The target is Protein GrpE from *Tissierellia* bacterium, possibly only one domain of it: MPKKKHEPDIEDTQVDDTETNEQTEDVIEQPDPLKELTDENDKLKDQLLRAQAELQNYRKRVEREKNDIYRFANEKYLSDFLNVVDTIDRAKIMMIDTTDTVTVSDGIELIQKQINEFLDRQGVKAITALDQPFDHNLHHAVLSEESDKGEGIVLEELQKGYTLNDKILRPSMVKVSK
The binder we start from is a 73-residue minibinder: SSEYEEFLKSKGFSPEEIDKLLKIAEAGAAIFKGDYDYDDFDNFIEFIKDIVENGDYKALAALFQLIPMILKQ

Predicted starting complex, target first:
Amino acid sequence: MPKKKHEPDIEDTQVDDTETNEQTEDVIEQPDPLKELTDENDKLKDQLLRAQAELQNYRKRVEREKNDIYRFANEKYLSDFLNVVDTIDRAKIMMIDTTDTVTVSDGIELIQKQINEFLDRQGVKAITALDQPFDHNLHHAVLSEESDKGEGIVLEELQKGYTLNDKILRPSMVKVSK
Amino acid sequence: SSEYEEFLKSKGFSPEEIDKLLKIAEAGAAIFKGDYDYDDFDNFIEFIKDIVENGDYKALAALFQLIPMILKQ
Repeated sequence: MPKKKHEPDIEDTQVDDTETNEQTEDVIEQPDPLKELTDENDKLKDQLLRAQAELQNYRKRVEREKNDIYRFANEKYLSDFLNVVDTIDRAKIMMIDTTDTVTVSDGIELIQKQINEFLDRQGVKAITALDQPFDHNLHHAVLSEESDKGEGIVLEELQKGYTLNDKILRPSMVKVSK
Repeated sequence: SSEYEEFLKSKGFSPEEIDKLLKIAEAGAAIFKGDYDYDDFDNFIEFIKDIVENGDYKALAALFQLIPMILKQ
């Protein structure tokens, strides 16, 4: 019996349509159109709920991927910018004893101030390293030296490390005691 | 020519160098004002790296003087 036809299962005296459609007790179960529609409705509801959940998961994933793209792009530029920061810091140290030293020094300090204000607005913060216990999550030891300060203390900061929104942008490059 | 061009001419820069330095100083000023785009950021970073790699301290000193002049405007 096709499932699409409306025939009650409880009445063996009800025989279907143009041909003899209803048979007796161990008869092929006649389709119940209400049950078939109900089952199809339940199936469609399940498909709808699954599609809605998939759409919601897709939207969440796309939003995360979009935020990661912005974070990655800014992280790359900010990381590259730290090389400029280091270069300007070194240039201030090296640019002494010229006829225009005062004017150039004032310009360097103004640029350093603008750079620091820019880094603060971006959420970039310097990592504290000097005289701290070495922390492999924040610091990268490139040299070691015996010291009276005990083992595992940062003796010198060779290159400043930075965080971006509490995530490591680059570690401090340090000399540690052994 | 602007006062910035005259400043750079007085330092002995060629017309091509002056055009580069002005663009980079404007990009740097835009970055520090917070009124920049990614092109400003890319141009500034790449130029500073190039100047430092080549040891062009004359250009670097000029840039350090130009950016504050622009920021005062």

GrpE proteins help Hsp70 chaperones exchange their nucleotide. The site we care about lies almost entirely on the target's helices, between Asn74 and Gln122. Much of it is oily: Tyr77, Phe81, Val84, Ile88, Met94, Ile111 and Phe118 all belong to it. Charge is scattered among them, on Asp80, Arg90 and Arg121 for instance. Everything that follows, poses and binding effects alike, is calculated; nobody has measured any of it. Nor does the starting binder have a pose we can trust, so at first we cannot say what its residues touch.

Begin with Leu60, on the binder's helix 4. Tell me whether L60Q, an oily side chain traded for a polar one, affects how the binder is predicted to bind. It doesn't appear to. The mutant's pose is no more trustworthy than the start's, so the contacts offer no explanation, and the starting design remains the running best.

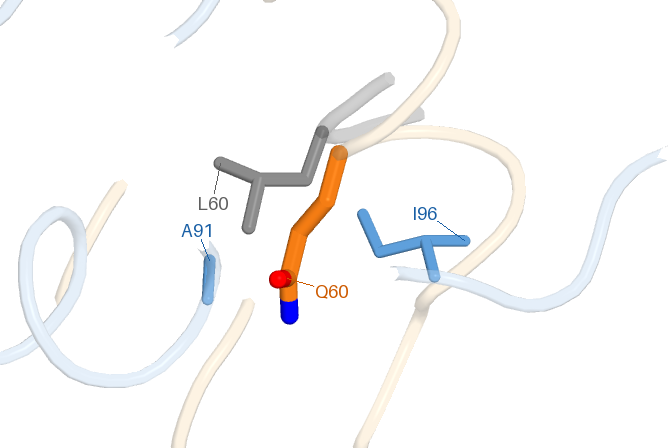
Close-up of L60Q, with the old side chain gray, the new one orange and the target's residues, Ala91 and Ile96, blue. In every panel, a dashed line is a polar contact in that particular model; the text goes by what most predictions agree on, which may be fewer bonds.

Please excuse the basic question, but what do I45E and K49A, made together on helix 3, do to predicted affinity? Again the old contacts are unknown. The pair leaves it alone, as far as the model can tell. The new pose is uncertain too, so we learn little about either position, and the running best is unchanged.

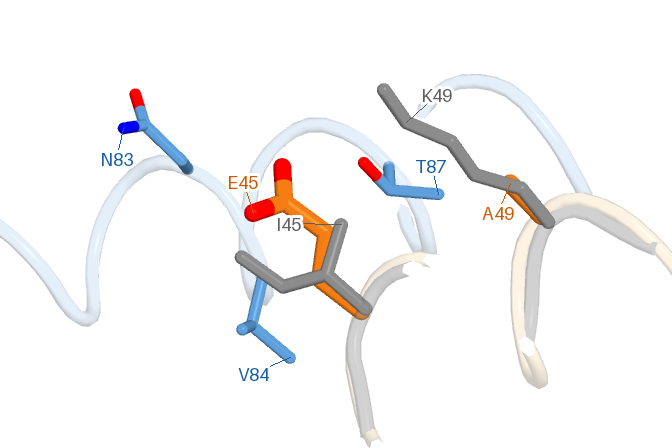
Close-up of I45E and K49A, with the old binder laid onto the new pose, near the target's Asn83, Val84 and Thr87.

Now K11Q on helix 1 joins F44D on helix 3, still with no reliable contacts to start from. Does this mutant bind more tightly than the running best does? No, less tightly, by prediction. F44D swaps an oily ring for a negative charge, which may hurt, but K11Q comes with it and no dependable pose settles the matter. Both edits are dropped.

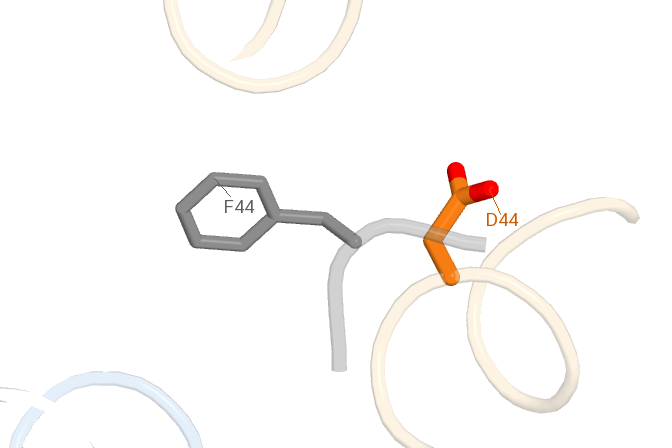
Close-up of F44D, with the old binder laid onto the new pose and no target residue near enough to draw.

Judge the mutant carrying D37N, in the loop before helix 3, and F41M, on helix 3 itself: does predicted binding drop? No, it climbs. Now there are contacts to read: Met41 lies against the target's Tyr77, while Asn37 has no lasting contact. A flexible, oily methionine plausibly suits that aromatic ring, though the two edits are never separated. Both are carried forward in a new running best.

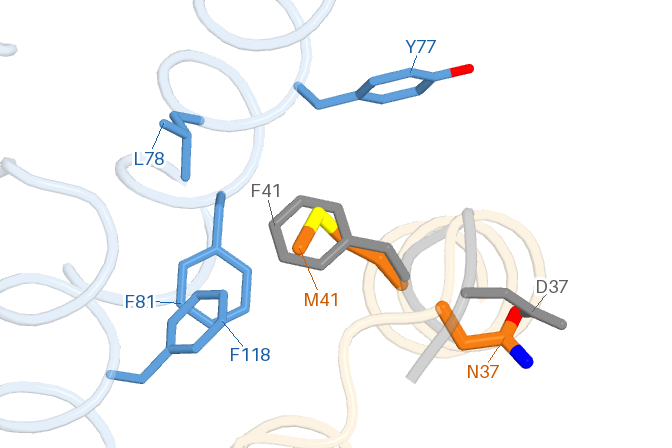
Close-up of F41M and D37N beside the target's Tyr77, Leu78, Phe81 and Phe118.

From here the old contacts mean something. Val52, on helix 3, has no steady partner; Pro68, on helix 4, rests on the target's Leu110 and Ile111. Identify the impact of V52I and P68I together on predicted binding strength. It decreases. The mutant has no reliable pose, and since isoleucine is oily too, the contacts don't say why. The running best stands.

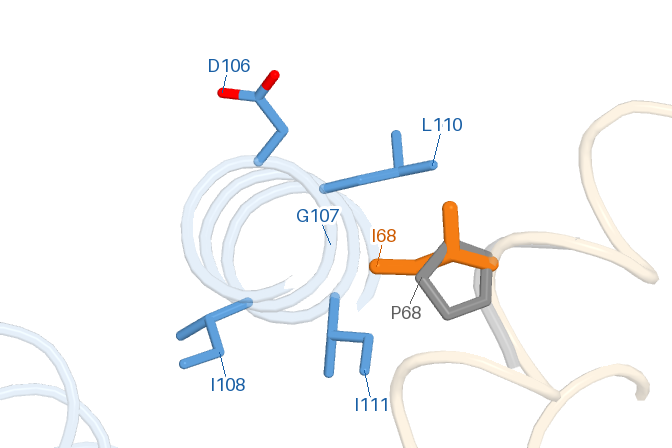
Close-up of P68I, laid onto the earlier design's pose, near the target's Asp106, Gly107, Ile108, Leu110 and Ile111.

Stay on helix 4. Ala61 only grazes the target's Met95, but Phe64 is buried among Ile88, Ala91, Ile108 and Ile111. Tell me whether A61P with F64R affects predicted binding. It seems to, and heavily: binding weakens by a wide margin, and the pose is no longer dependable. Proline tends to disturb helices and arginine brings charge to an oily patch; either could be to blame. Neither edit is kept.

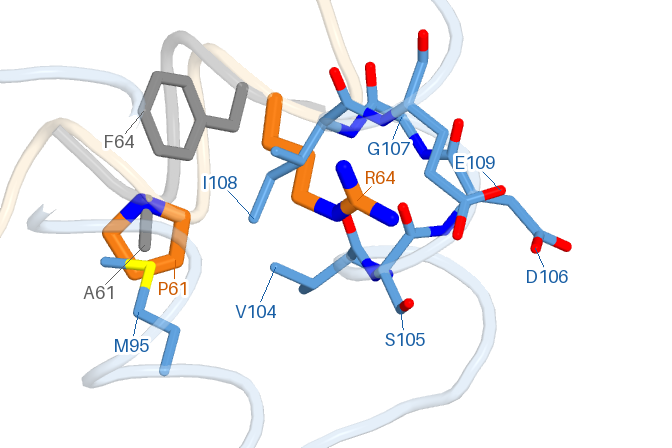
Close-up of F64R and A61P, laid onto the earlier design's pose, near the target's Met95, Val104, Ser105, Asp106, Gly107, Ile108 and Glu109.

What, then, do D42F on helix 3 and I67K on helix 4 do to affinity? Asp42 has no settled contact, while Ile67 sits against the target's Ile111. The model has the pair reducing it sharply, with no trustworthy pose left. A lysine's charge is probably unwelcome beside Ile111, but D42F may share the blame. The running best is untouched.

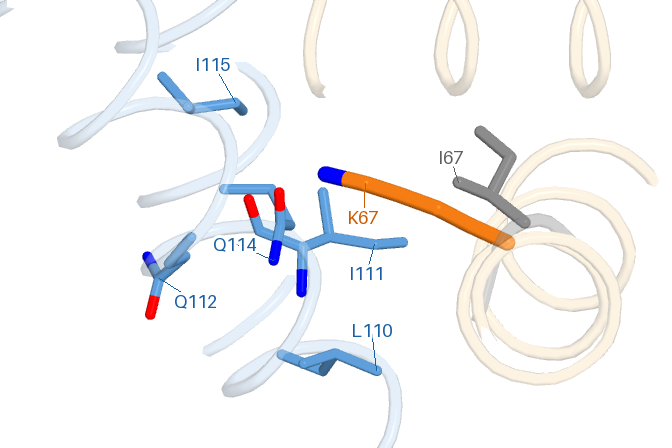
Close-up of I67K, laid onto the earlier design's pose, near the target's Leu110, Ile111, Gln112, Gln114 and Ile115.

Turn to helix 2, where Phe32 nestles against the target's Phe81, Ile111 and Ile115, and its neighbour Lys33 just brushes Arg121. Does the mutant with F32V and K33P bind more tightly than the running best? No, far less tightly, on the model's account. No confident contacts survive. Valine fills less space than phenylalanine and proline is a poor fit for most helices, so two explanations compete. Both edits are discarded.

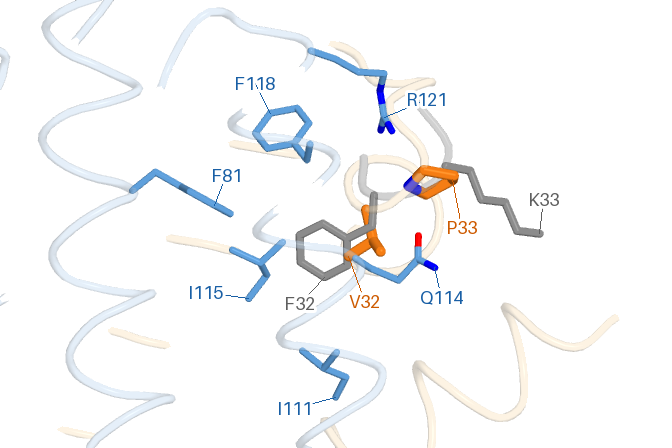
Close-up of F32V and K33P, laid onto the earlier design's pose, near the target's Phe81, Ile111, Gln114, Ile115, Phe118 and Arg121.

Perhaps a larger oily residue serves at 32. Judge F32L, paired with Y38K on helix 3, where Tyr38 lies on the target's Tyr77: does predicted binding drop? Yes, it drops a long way, and the pose becomes unreliable. Each edit removes an aromatic ring that had a partner, which may be the common thread, but we can't apportion the loss. The running best survives.

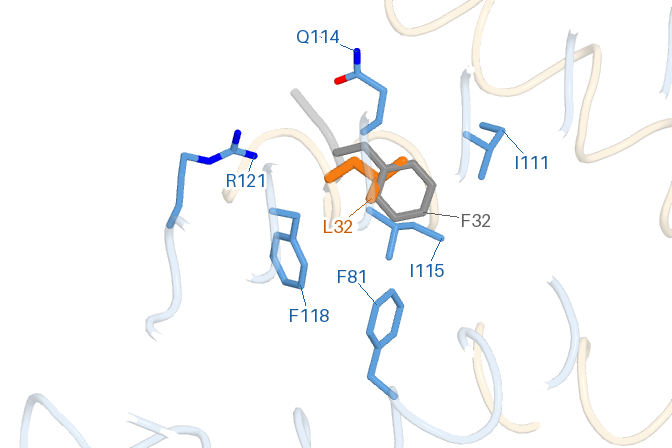
Close-up of F32L near the target's Phe81, Ile111, Gln114, Ile115, Phe118 and Arg121.

Here the old contacts are thin: Ile31, on helix 2, touches the target's Phe118 only lightly, and Lys49, on helix 3, has no steady partner. Identify the impact of I31S plus K49M on computed binding strength. It decreases greatly. No trusted pose remains, and such slight contacts don't account for so large a fall. We go back to the running best.

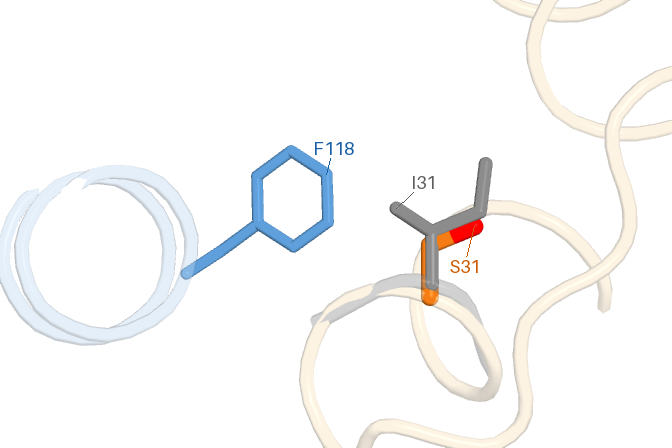
Close-up of I31S, laid onto the earlier design's pose, near the target's Phe118.

Back to Phe64, in its pocket of Ile88, Ala91, Ile108 and Ile111, and this time with a gentler edit on its own. Tell me whether F64L affects predicted binding. It seems to: binding weakens, and confidence in the pose goes with it. Leucine is still oily, so the likely loss is the bulk of the aromatic ring. Phe64 stays.

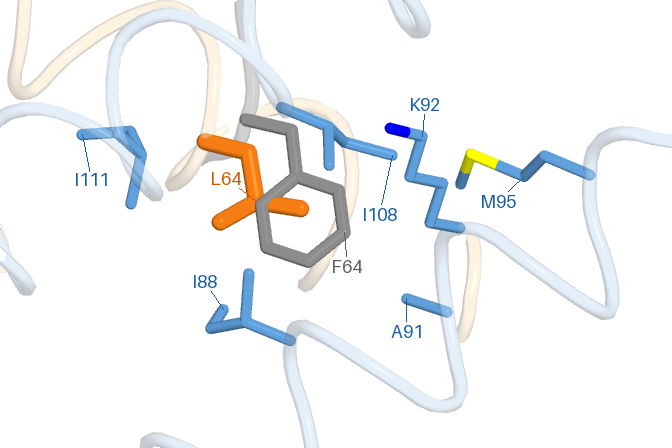
Close-up of F64L near the target's Ile88, Ala91, Lys92, Met95, Ile108 and Ile111.

Next door, Gln65 makes only passing contact with the target's Thr103 and Val104. What does Q65L, alone, do to affinity? It reduces it, the model says. The mutant has no dependable pose, and the faint old contacts don't explain the result. The running best keeps its glutamine.

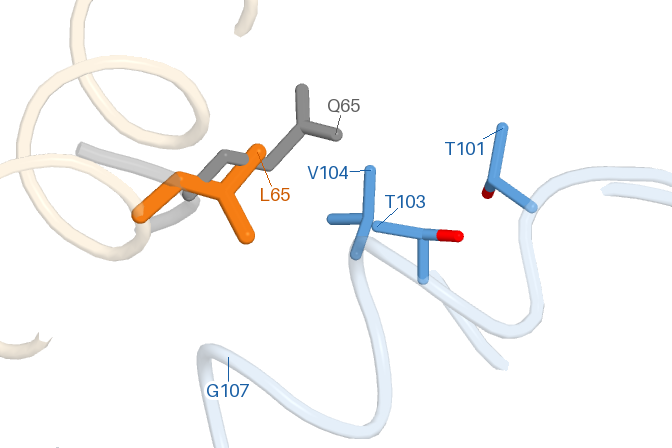
Close-up of Q65L near the target's Thr101, Thr103, Val104 and Gly107.

Val52 returns, by itself and still without a steady partner. Does the V52Q mutant bind the target more tightly than the running best does? No, less tightly, by the model's reckoning. Its pose can't be trusted either. Glutamine is more polar than valine, which may matter, but no contact demonstrates it. The edit is not kept.

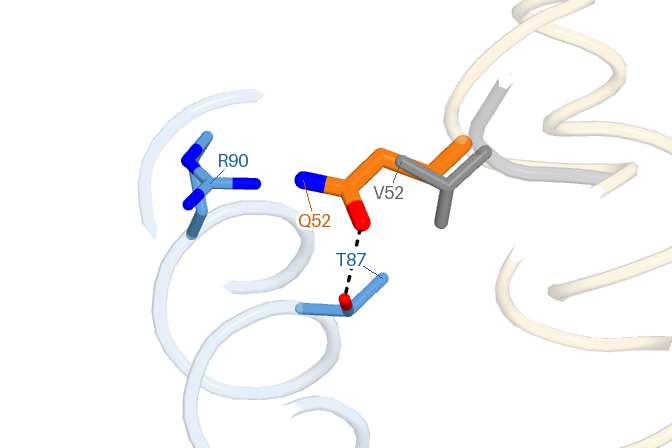
Close-up of V52Q near the target's Thr87 and Arg90.

Consider two aromatic residues: Tyr36, in the loop, hydrogen-bonded to the target's Asn74, and Tyr57, on helix 4, leaning on Met94. Judge the mutant with Y36F and Y57H: does predicted binding drop? No, it climbs. Phe36 now packs among Tyr77, Phe81 and Phe118, and its backbone hydrogen-bonds to Tyr77; His57 keeps Met94 and adds Thr98. Losing a polar hydroxyl probably suits Phe36's aromatic neighbours, but the gain belongs to the pair. Both go forward in the new running best.

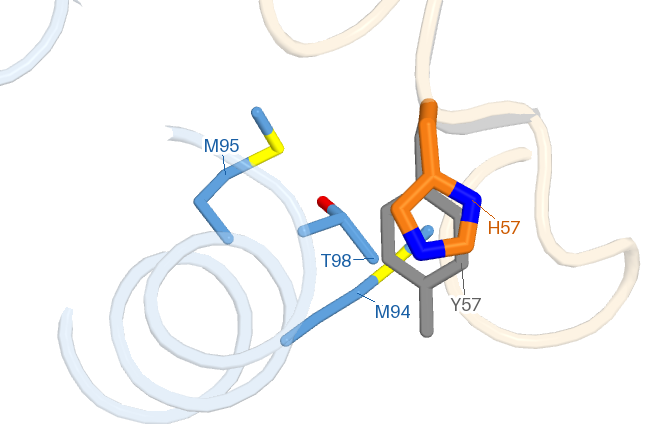
Close-up of Y57H, with the old binder laid onto the new pose, near the target's Met94, Met95 and Thr98.

Now look at Lys49 alone; it skims the target's Thr87. Identify the impact of K49E on the strength of binding. Predicted strength increases, and by a large step. Glu49 forms a salt bridge with the target's Arg90, and opposite charges attract, so this is the likely source. Other contacts shift too: Tyr38, for one, gains a hydrogen bond to the backbone of Tyr77. K49E joins the running best.

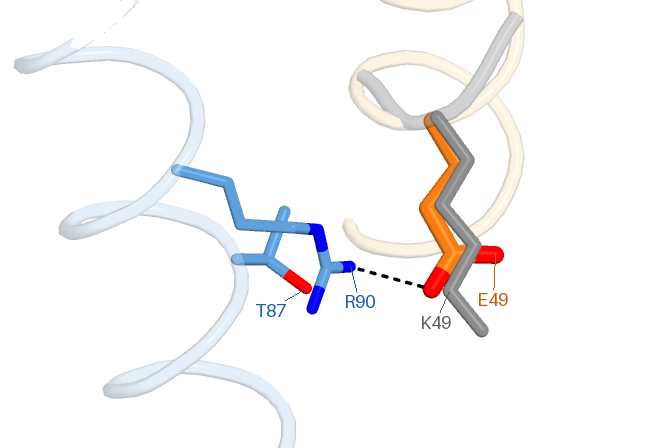
Close-up of K49E near the target's Thr87 and Arg90.

Lys33, at the end of helix 2, now offers a backbone hydrogen bond to the target's Arg121. Tell me whether K33R, which keeps the positive charge, affects predicted binding. It seems to: binding weakens. Arg33 holds no steady contact, and nearby Asp35 loses its backbone hydrogen bond to Tyr77. Those losses fit the result, and since the charge is the same, arginine's larger size may be what disturbs them. Lysine stays.

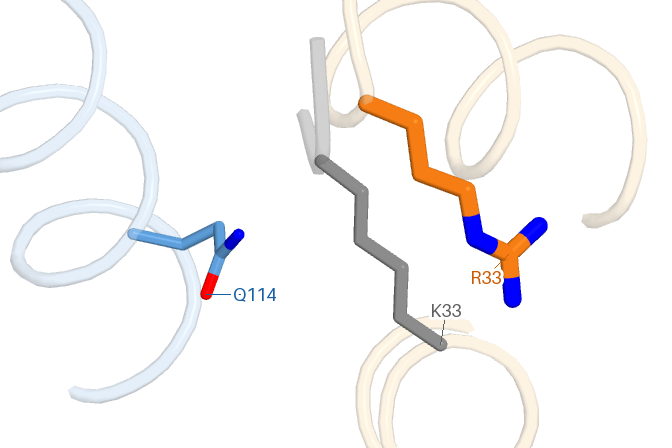
Close-up of K33R near the target's Gln114.

Two buried rings remain to be questioned together. Phe36 touches the target's Asn74, Tyr77, Phe118 and Gln122; Phe64 touches Ala91, Met95, Val104, Ile108 and Ile111. What do F36L and F64K do to affinity? They reduce it drastically, in the model's view, and no reliable pose is left. A charge at 64 looks ill-suited to such oily company, though F36L may contribute. Neither is adopted.

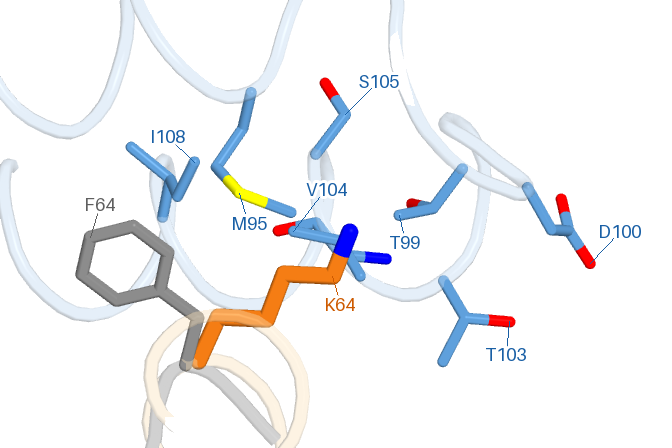
Close-up of F64K, laid onto the earlier design's pose, near the target's Met95, Thr99, Asp100, Thr103, Val104, Ser105 and Ile108.

So the overall best is the design carrying D37N, F41M, Y36F, Y57H and K49E. It is predicted to be far better than the start, with a confident pose: SSEYEEFLKSKGFSPEEIDKLLKIAEAGAAIFKGDFNYDDMDNFIEFIEDIVENGDHKALAALFQLIPMILKQ

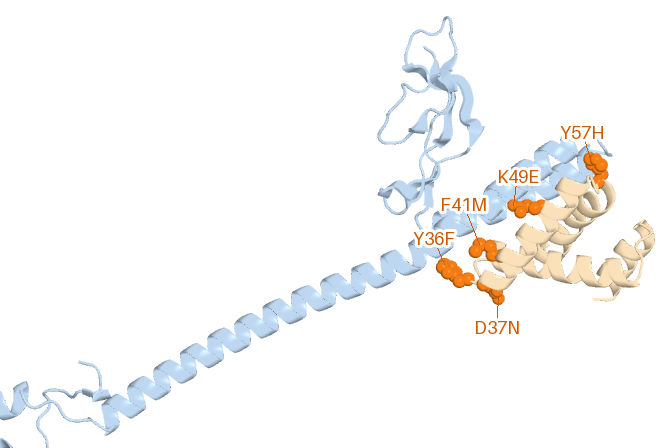
The whole final complex, with the target pale blue, the binder pale orange and the side chains that differ from the start as orange spheres.

What, then, does this target want from a binder? The predictions favor large oily side chains along its helical groove. Position 64 asks for phenylalanine: leucine alone costs binding, and both edits to a charged residue, each made in company, accompany heavy losses. Phenylalanine also looks best at 32 and 36, and tyrosine at 38, though the evidence there comes only from paired edits. Met41, Ile67 and Pro68 add further oily contacts, with the same caution.

Charge belongs where it has a partner. Glutamate at 49, facing Arg90, is the clearest single gain. Lysine at 33 is worth keeping, since even arginine is predicted to weaken binding. Val52 and Gln65 also deserve to stay, although the contacts don't fully tell us why.

Avoid, then, charges against the oily patch, smaller side chains in place of its buried rings, and, more tentatively, prolines within helices 2 and 4.